Side-chain substitutions in a minibinder against ribulose 1,5-bisphosphate carboxylase

The target is ribulose 1,5-bisphosphate carboxylase from Actinomycetes, possibly a single domain of it: MPALIVRYEVVPEHVDDIVEAVEVAFAAANERQPEGIRWTYWQGPGDTEFGAILELADGVENPLPGIAAARGVQEAIAKAVAGEPPTPKHVTVIGSYGPGRSSAGV

The starting design is a minibinder of 64 residues: NPPTTFEEILEEAKRILRELMDKMSPEEALEEFEKSEFYRYYSFILFFFLPALLALVEERAAEQ

The site on the target combines strand residues (Leu4, Leu54, His90), helical residues (Pro65, Arg71, Gln74, Ala78) and loops around Asn62 and Pro85. The binder meets it mainly with its third helix.

Every structure and outcome here comes from computational prediction, and none from experiment. Each variant is built on the best design so far, called the reference, and compared with it. Substituted residues always belong to the binder, and the partners they touch to the target.

1. What happens with asparagine in place of Phe47 and methionine in place of Phe48? Phe47 lies against Leu64, Pro65, Ala70, Arg71 and Gln74, while Phe48 covers the target's Leu4, Leu54 and Pro88. Predicted binding is greatly reduced, and the binder can no longer be placed reliably. Losing aromatic bulk on these largely nonpolar patches is the likely cause, though the two effects cannot be separated.

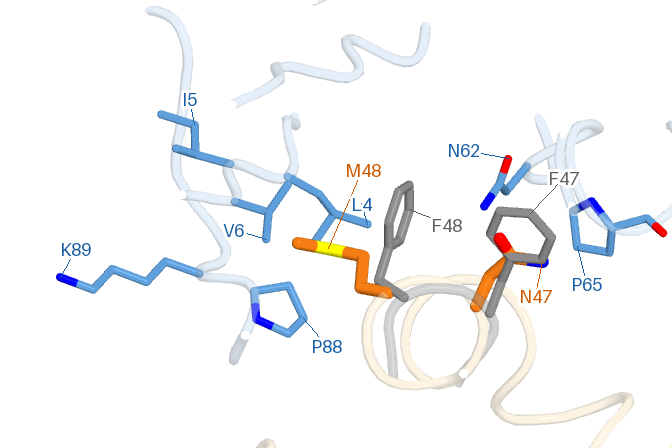
Asn47 and Met48 (orange) are laid over the old phenylalanines (gray) in the reference pose, with target residues including Leu4, Pro65 and Pro88 in blue. Dashes in these pictures mark polar contacts in a single prediction; only those that persist from model to model count as bonds in the text.

2. How does the binder fare with serine in place of Phe44 and valine in place of Pro51? Phe44 makes a backbone hydrogen bond to Asn62, and Pro51 sits against Gln74, Ile77 and Ala78. The pair is computed to be unfavorable. With no dependable binding geometry emerging, there are no contacts to show which substitution matters.

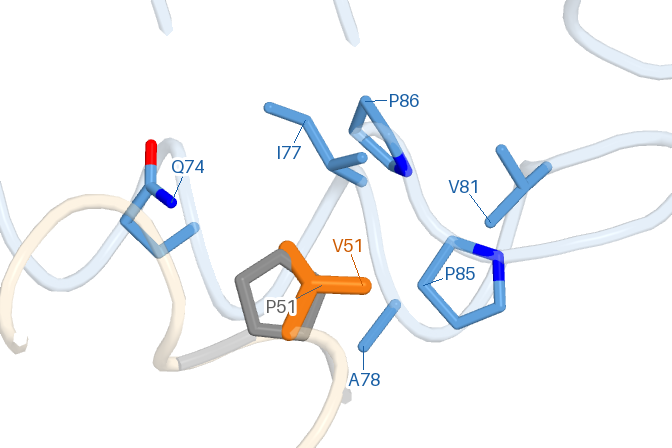
Valine replaces Pro51 near the target's Gln74, Ile77 and Ala78.

3. What about phenylalanine in place of Tyr39 and arginine in place of Ala55? Tyr39 only grazes Pro65, and Ala55 has no consistent partner. The modelled interface improves, and this variant becomes the reference. Phe39 makes no lasting contact here, but Arg55 rests on Pro85 and hydrogen-bonds to the backbone of Ala78, Val81 and Gly83. Arginine plausibly suits the carbonyls exposed where a target helix ends, although either substitution could contribute.

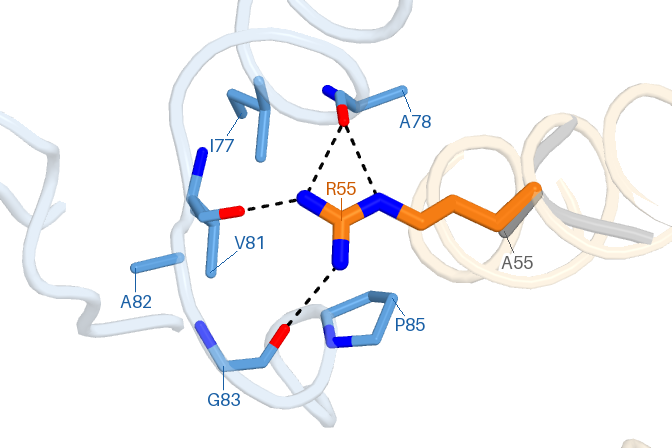
Arginine replaces Ala55 beside the target's Ala78, Val81, Gly83 and Pro85.

4. What does proline in place of Phe6 do? In the reference, this first-helix ring touches Leu4, Pro88, Lys89 and His90. Predicted binding is greatly improved, so Pro6 is carried forward. It touches only His90, which the binder's Ile45 now reaches too. The contacts alone hardly explain so large a gain; perhaps proline suits the start of the helix, or removing the ring lets its neighbors settle.

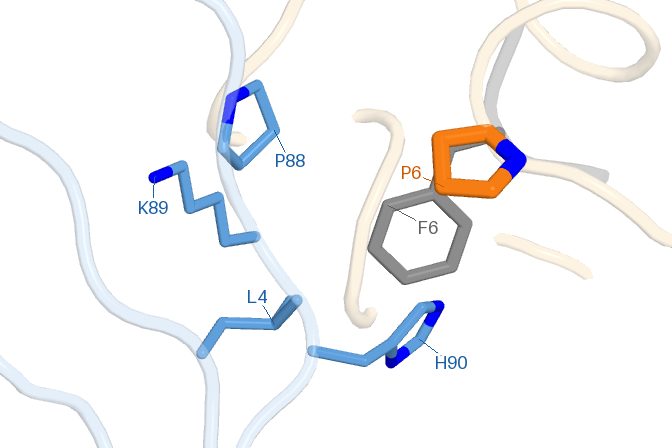
Proline replaces Phe6 near the target's Leu4, Pro88, Lys89 and His90.

5. What follows from phenylalanine in place of Pro51, which nestles against Gln74, Ile77 and Ala78? The modelled interface deteriorates sharply. The ring leaves Gln74 and reaches Pro85 and Pro86, while the binder's Ile45 loses His90 and its Arg55 loses Pro85. A large side chain here probably pushes the helix out of position.

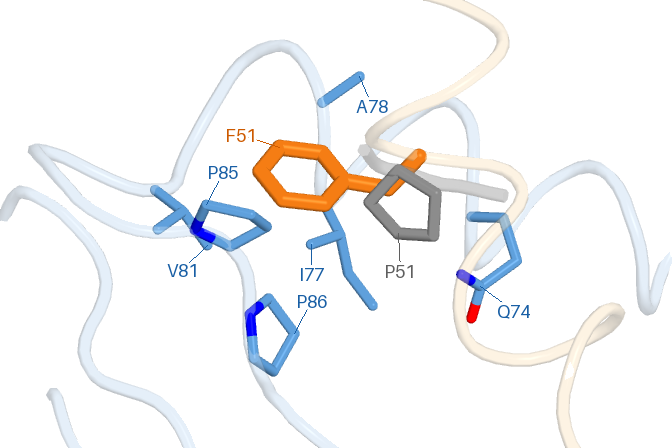
Phenylalanine replaces Pro51 among the target's Gln74, Ile77, Ala78, Pro85 and Pro86.

6. And histidine in place of Phe44, with alanine in place of Arg55? Phe44 now covers the target's Pro2, Ala3, Leu4, Leu54 and Leu56, and Arg55 bonds to the backbone around Val81. This variant is predicted to impair binding. His44 makes only glancing contacts, and Ala55 has no regular partner. Both weaker nonpolar packing and lost hydrogen bonds may play a part.

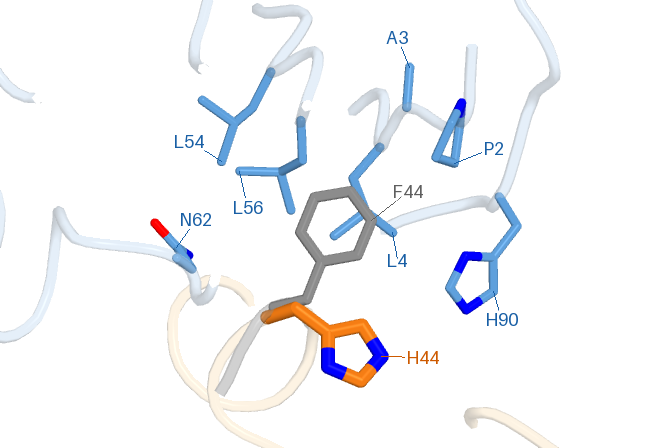
Histidine replaces Phe44 near the target's Leu4, Leu54, Leu56, Asn62 and His90.

7. What should we expect from threonine in place of Phe47 and lysine in place of Pro51? The old residues share Gln74 and together span the target's helical surface from Leu64 to Ala78. Predicted binding is much reduced, with no trustworthy pose. Threonine may leave the ring's space unfilled, and lysine may force a charge into a tight spot.

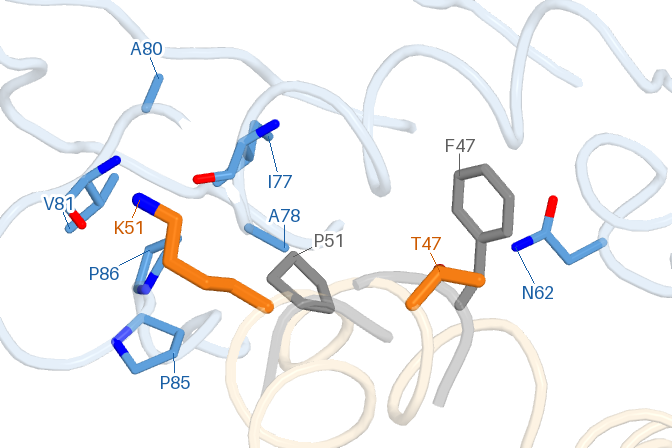
Thr47 and Lys51 are laid over Phe47 and Pro51 in the reference pose, near the target's Asn62, Ile77, Ala78 and Pro85.

8. What comes of tyrosine in place of Arg40, which just brushes Glu61? Predicted binding is essentially unchanged, and the reference keeps arginine. Tyr40 leans on Glu61 and hydrogen-bonds to it. Such a bond may do little more than replace those the two groups would make with water.

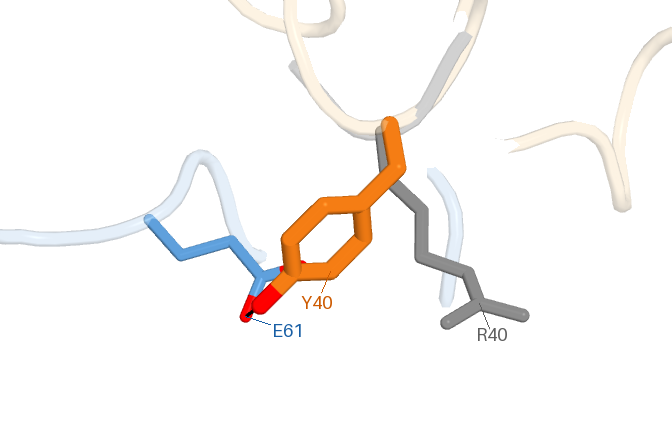
Tyrosine replaces Arg40 next to the target's Glu61.

9. How do glutamate in place of Leu30 and serine in place of Phe48 play out? Leu30 scarcely reaches Arg71, whereas Phe48 sits on the target's Leu4, Leu54 and Pro88. The modelled interface deteriorates. Glu30 forms a salt bridge with Arg71, but Ser48 retains only Pro88, and the binder's Leu54 loses Ala78. The new charge pair apparently cannot make up for the missing nonpolar packing.

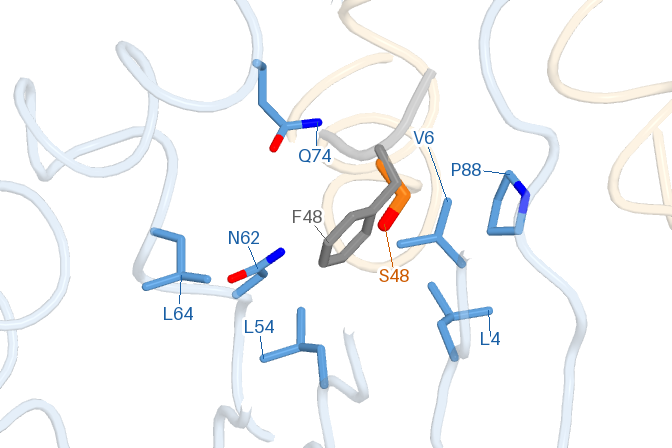
Serine replaces Phe48 near the target's Leu4, Val6, Leu54 and Pro88.

10. What is the effect of alanine in place of Ile45, which contacts Leu4, Pro88 and His90? The substitution is computed to be unfavorable. Ala45 only skims the same residues, suggesting that in this setting isoleucine's extra carbons bury useful surface.

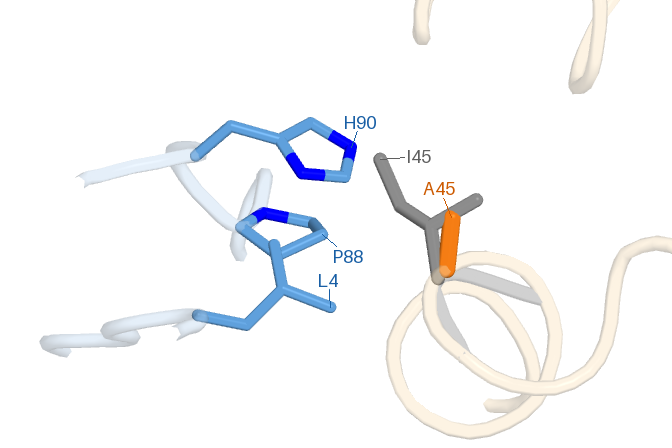
Alanine replaces Ile45 opposite the target's Leu4, Pro88 and His90.

11. What if the binder has arginine in place of Leu54 and lysine in place of Arg55? The leucine touches Glu75 and Ala78, and Arg55 bonds to the backbone of Ala78, Val81 and Gly83. Predicted binding is reduced. Arg54 gains a salt bridge to Glu75, but Lys55 keeps only the Pro85 contact. Arginine's broad array of hydrogen-bond donors may matter more at position 55 than charge alone, though the pair does not isolate this.

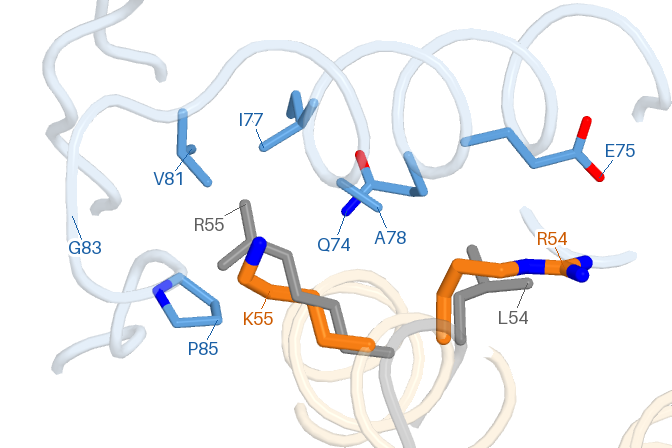
Arginine and lysine replace the binder's Leu54 and Arg55 near the target's Glu75, Ala78, Val81, Gly83 and Pro85.

12. Where do tryptophan in place of Glu34 and tyrosine in place of Pro51 lead? Glu34 forms a salt bridge with Arg71, and Pro51 meets Gln74, Ile77 and Ala78. Together they are predicted to impair binding severely. Trp34 lies on Arg71 without pairing its charge. Tyr51 bonds to the backbone of Pro86 but gives up Gln74, and the binder's Pro6, Phe47 and Ala52 all lose contacts. Crowding at position 51 probably compounds the loss of the salt bridge.

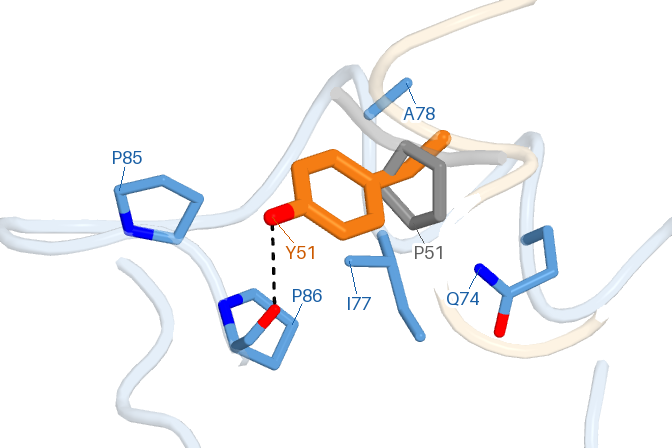
Tyrosine replaces Pro51 among the target's Gln74, Ile77, Ala78, Pro85 and Pro86.

13. What about glycine in place of Phe39, whose ring now rests on Pro65? The modelled interface deteriorates greatly. Gly39 finds no stable partner, and the binder's Ser43 loses its backbone hydrogen bond to Asn62. Beyond removing the ring, glycine likely loosens the helix that carries most of the interface.

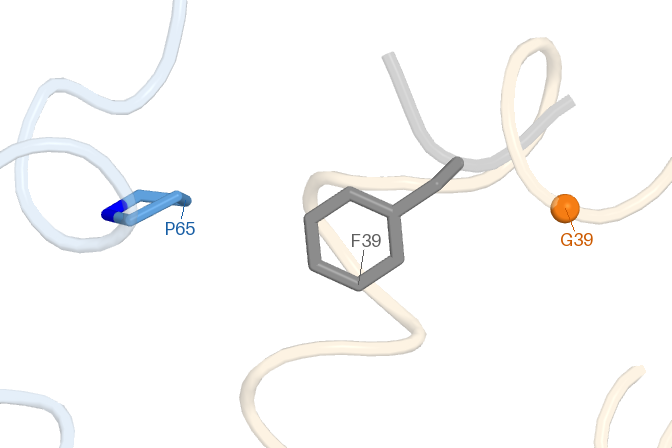
Glycine replaces Phe39 beside the target's Pro65.

14. Does glutamine in place of Glu34, the salt-bridge partner of Arg71, make a difference? It does: predicted binding is reduced. Gln34 has only a faint contact with Arg71. Since the two side chains are almost the same size, the negative charge appears to be what counts.

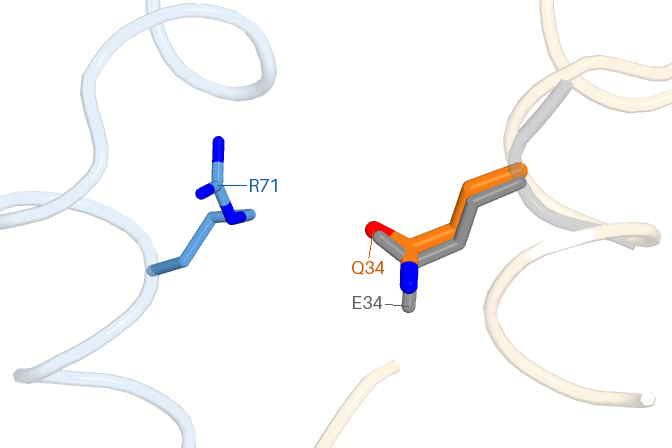
Glutamine replaces Glu34 next to the target's Arg71.

15. What happens with tyrosine in place of both Phe44 and Phe49? The first covers the patch around the target's Leu4, Leu54 and Leu56, and the second touches Thr87 and Pro88. The combination is computed to be unfavorable. Tyr49 keeps the same partners, while Tyr44 leaves its patch for His90. That hints at a hydroxyl poorly suited to the leucines, although neither change is tested alone.

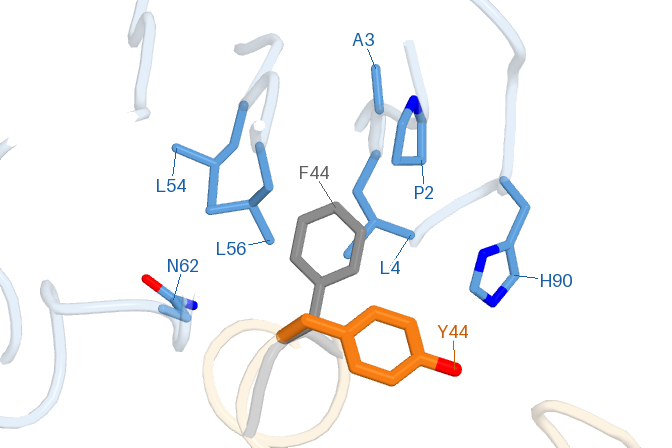
Tyrosine replaces Phe44 near the target's Leu4, Leu54, Leu56 and His90.

16. How does alanine in place of Ile45 fare alongside leucine in place of Phe49? Ile45 meets Leu4, Pro88 and His90, and Phe49 meets Thr87 and Pro88. Predicted binding is improved, and both substitutions enter the reference. Ala45 makes only light contact, Leu49 holds Thr87 and Pro88, and the binder's Pro6 and Glu7 newly reach Pro88 and Thr87, respectively. Because Ala45 alone is unfavorable, the gain seems to depend on Leu49, by itself or in combination. Less bulk may let the first helix draw closer.

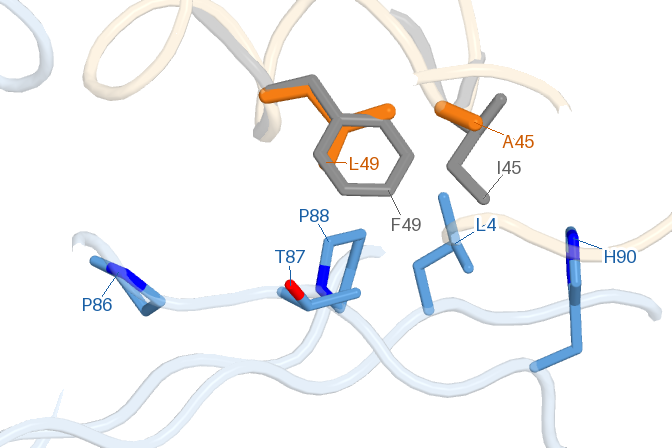
Alanine and leucine replace Ile45 and Phe49 near the target's Leu4, Thr87, Pro88 and His90.

17. What results from lysine in place of Ser43 and phenylalanine in place of Ala45? Ser43 has a backbone hydrogen bond to Asn62, and Ala45 grazes Leu4 and Pro88. The modelled interface deteriorates badly. Lys43 forms a salt bridge with Glu61 and Phe45 reaches Leu4 and His90, yet the binder's Pro6, Glu7 and Phe44 each lose a partner. The new side chains may wedge established contacts apart.

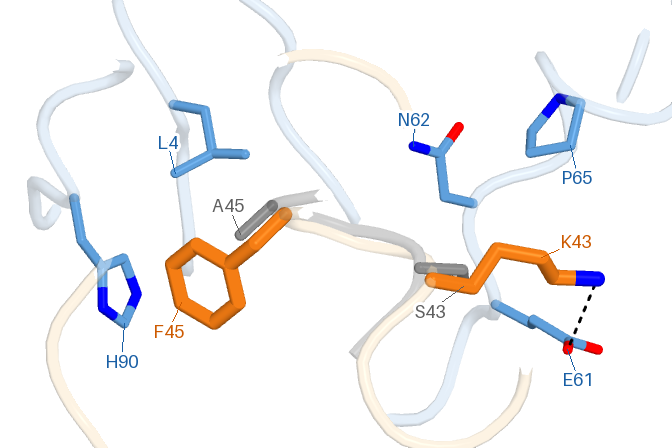
Lysine and phenylalanine replace Ser43 and Ala45 near the target's Leu4, Glu61, Asn62, Pro65 and His90.

18. And phenylalanine in place of Glu7, with tyrosine in place of Phe48? Glu7 touches Thr87, while Phe48 lies on the target's Leu4, Leu54 and Pro88. This pair is computed to be strongly unfavorable. Phe7 has no persistent contact, whereas Tyr48 keeps the old partners, adds Val6 and hydrogen-bonds to the target's Trp39. The contacts do not readily explain the size of the drop; burying a hydroxyl may cost more than its bond returns.

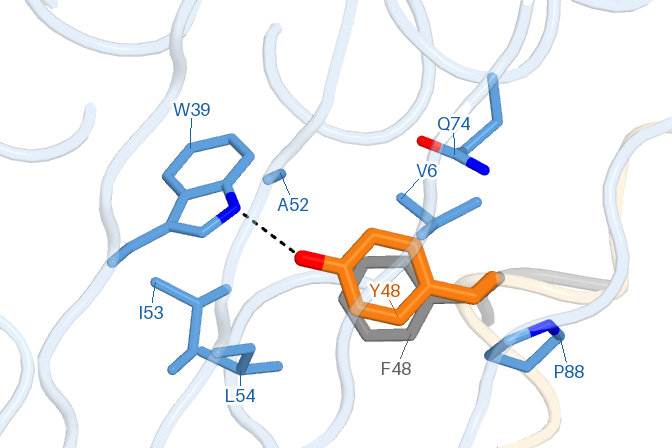
Tyrosine replaces Phe48 among the target's Val6, Trp39, Leu54 and Pro88.

19. What do leucine in place of Phe47 and phenylalanine in place of Arg55 bring? Phe47 sits among Leu64, Pro65, Ala70, Arg71 and Gln74, and Arg55 bonds to the backbone around Val81. Predicted binding is greatly reduced, leaving the binder's position uncertain. Leucine may fill the ring's space poorly, and a phenylalanine side chain cannot donate arginine's hydrogen bonds.

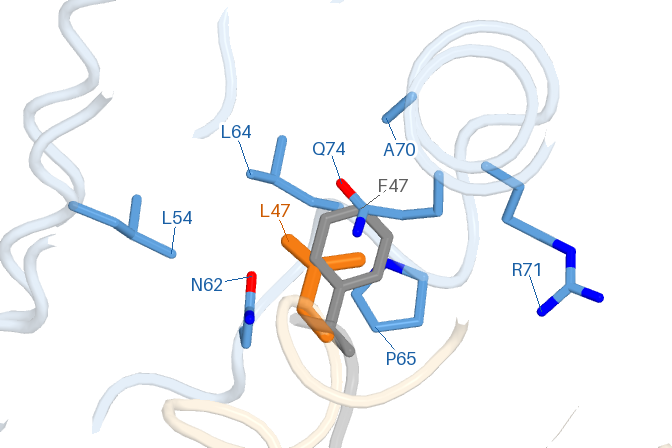
Leucine is laid over Phe47 in the reference pose, among the target's Leu64, Pro65, Ala70, Arg71 and Gln74.

The best design overall is variant 16, which carries Pro6, Phe39, Ala45, Leu49 and Arg55. Its interface is modelled with confidence, and its predicted binding is greatly improved over the start.

Its sequence is: NPPTTPEEILEEAKRILRELMDKMSPEEALEEFEKSEFFRYYSFALFFLLPALLRLVEERAAEQ

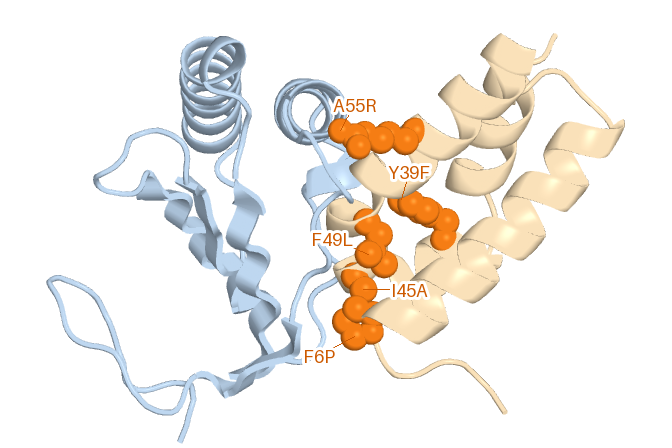
The whole final complex shows the target in pale blue and the binder in pale orange, with side chains that differ from the start as orange spheres.

So what does this target want from a binder? The predictions favor a helix with phenylalanines at positions 44 and 48 against the target's strand leucines, another at 47 against its helical surface, and a compact proline at 51. Around that core they favor arginine at 55 for the target's exposed backbone, a negative charge at 34 for its Arg71, and a ring at 39 near its Pro65. Toward the target's Pro88 and His90 they prefer less bulk: proline at 6, and leucine at 49 paired with alanine at 45.

The predictions disfavor smaller or more polar replacements for the core phenylalanines, even tyrosine, along with large side chains at 51 and glycine at 39, though several of these lessons rest on paired substitutions. They also weigh against gaining a salt bridge or hydrogen bond at the expense of contacts already in place.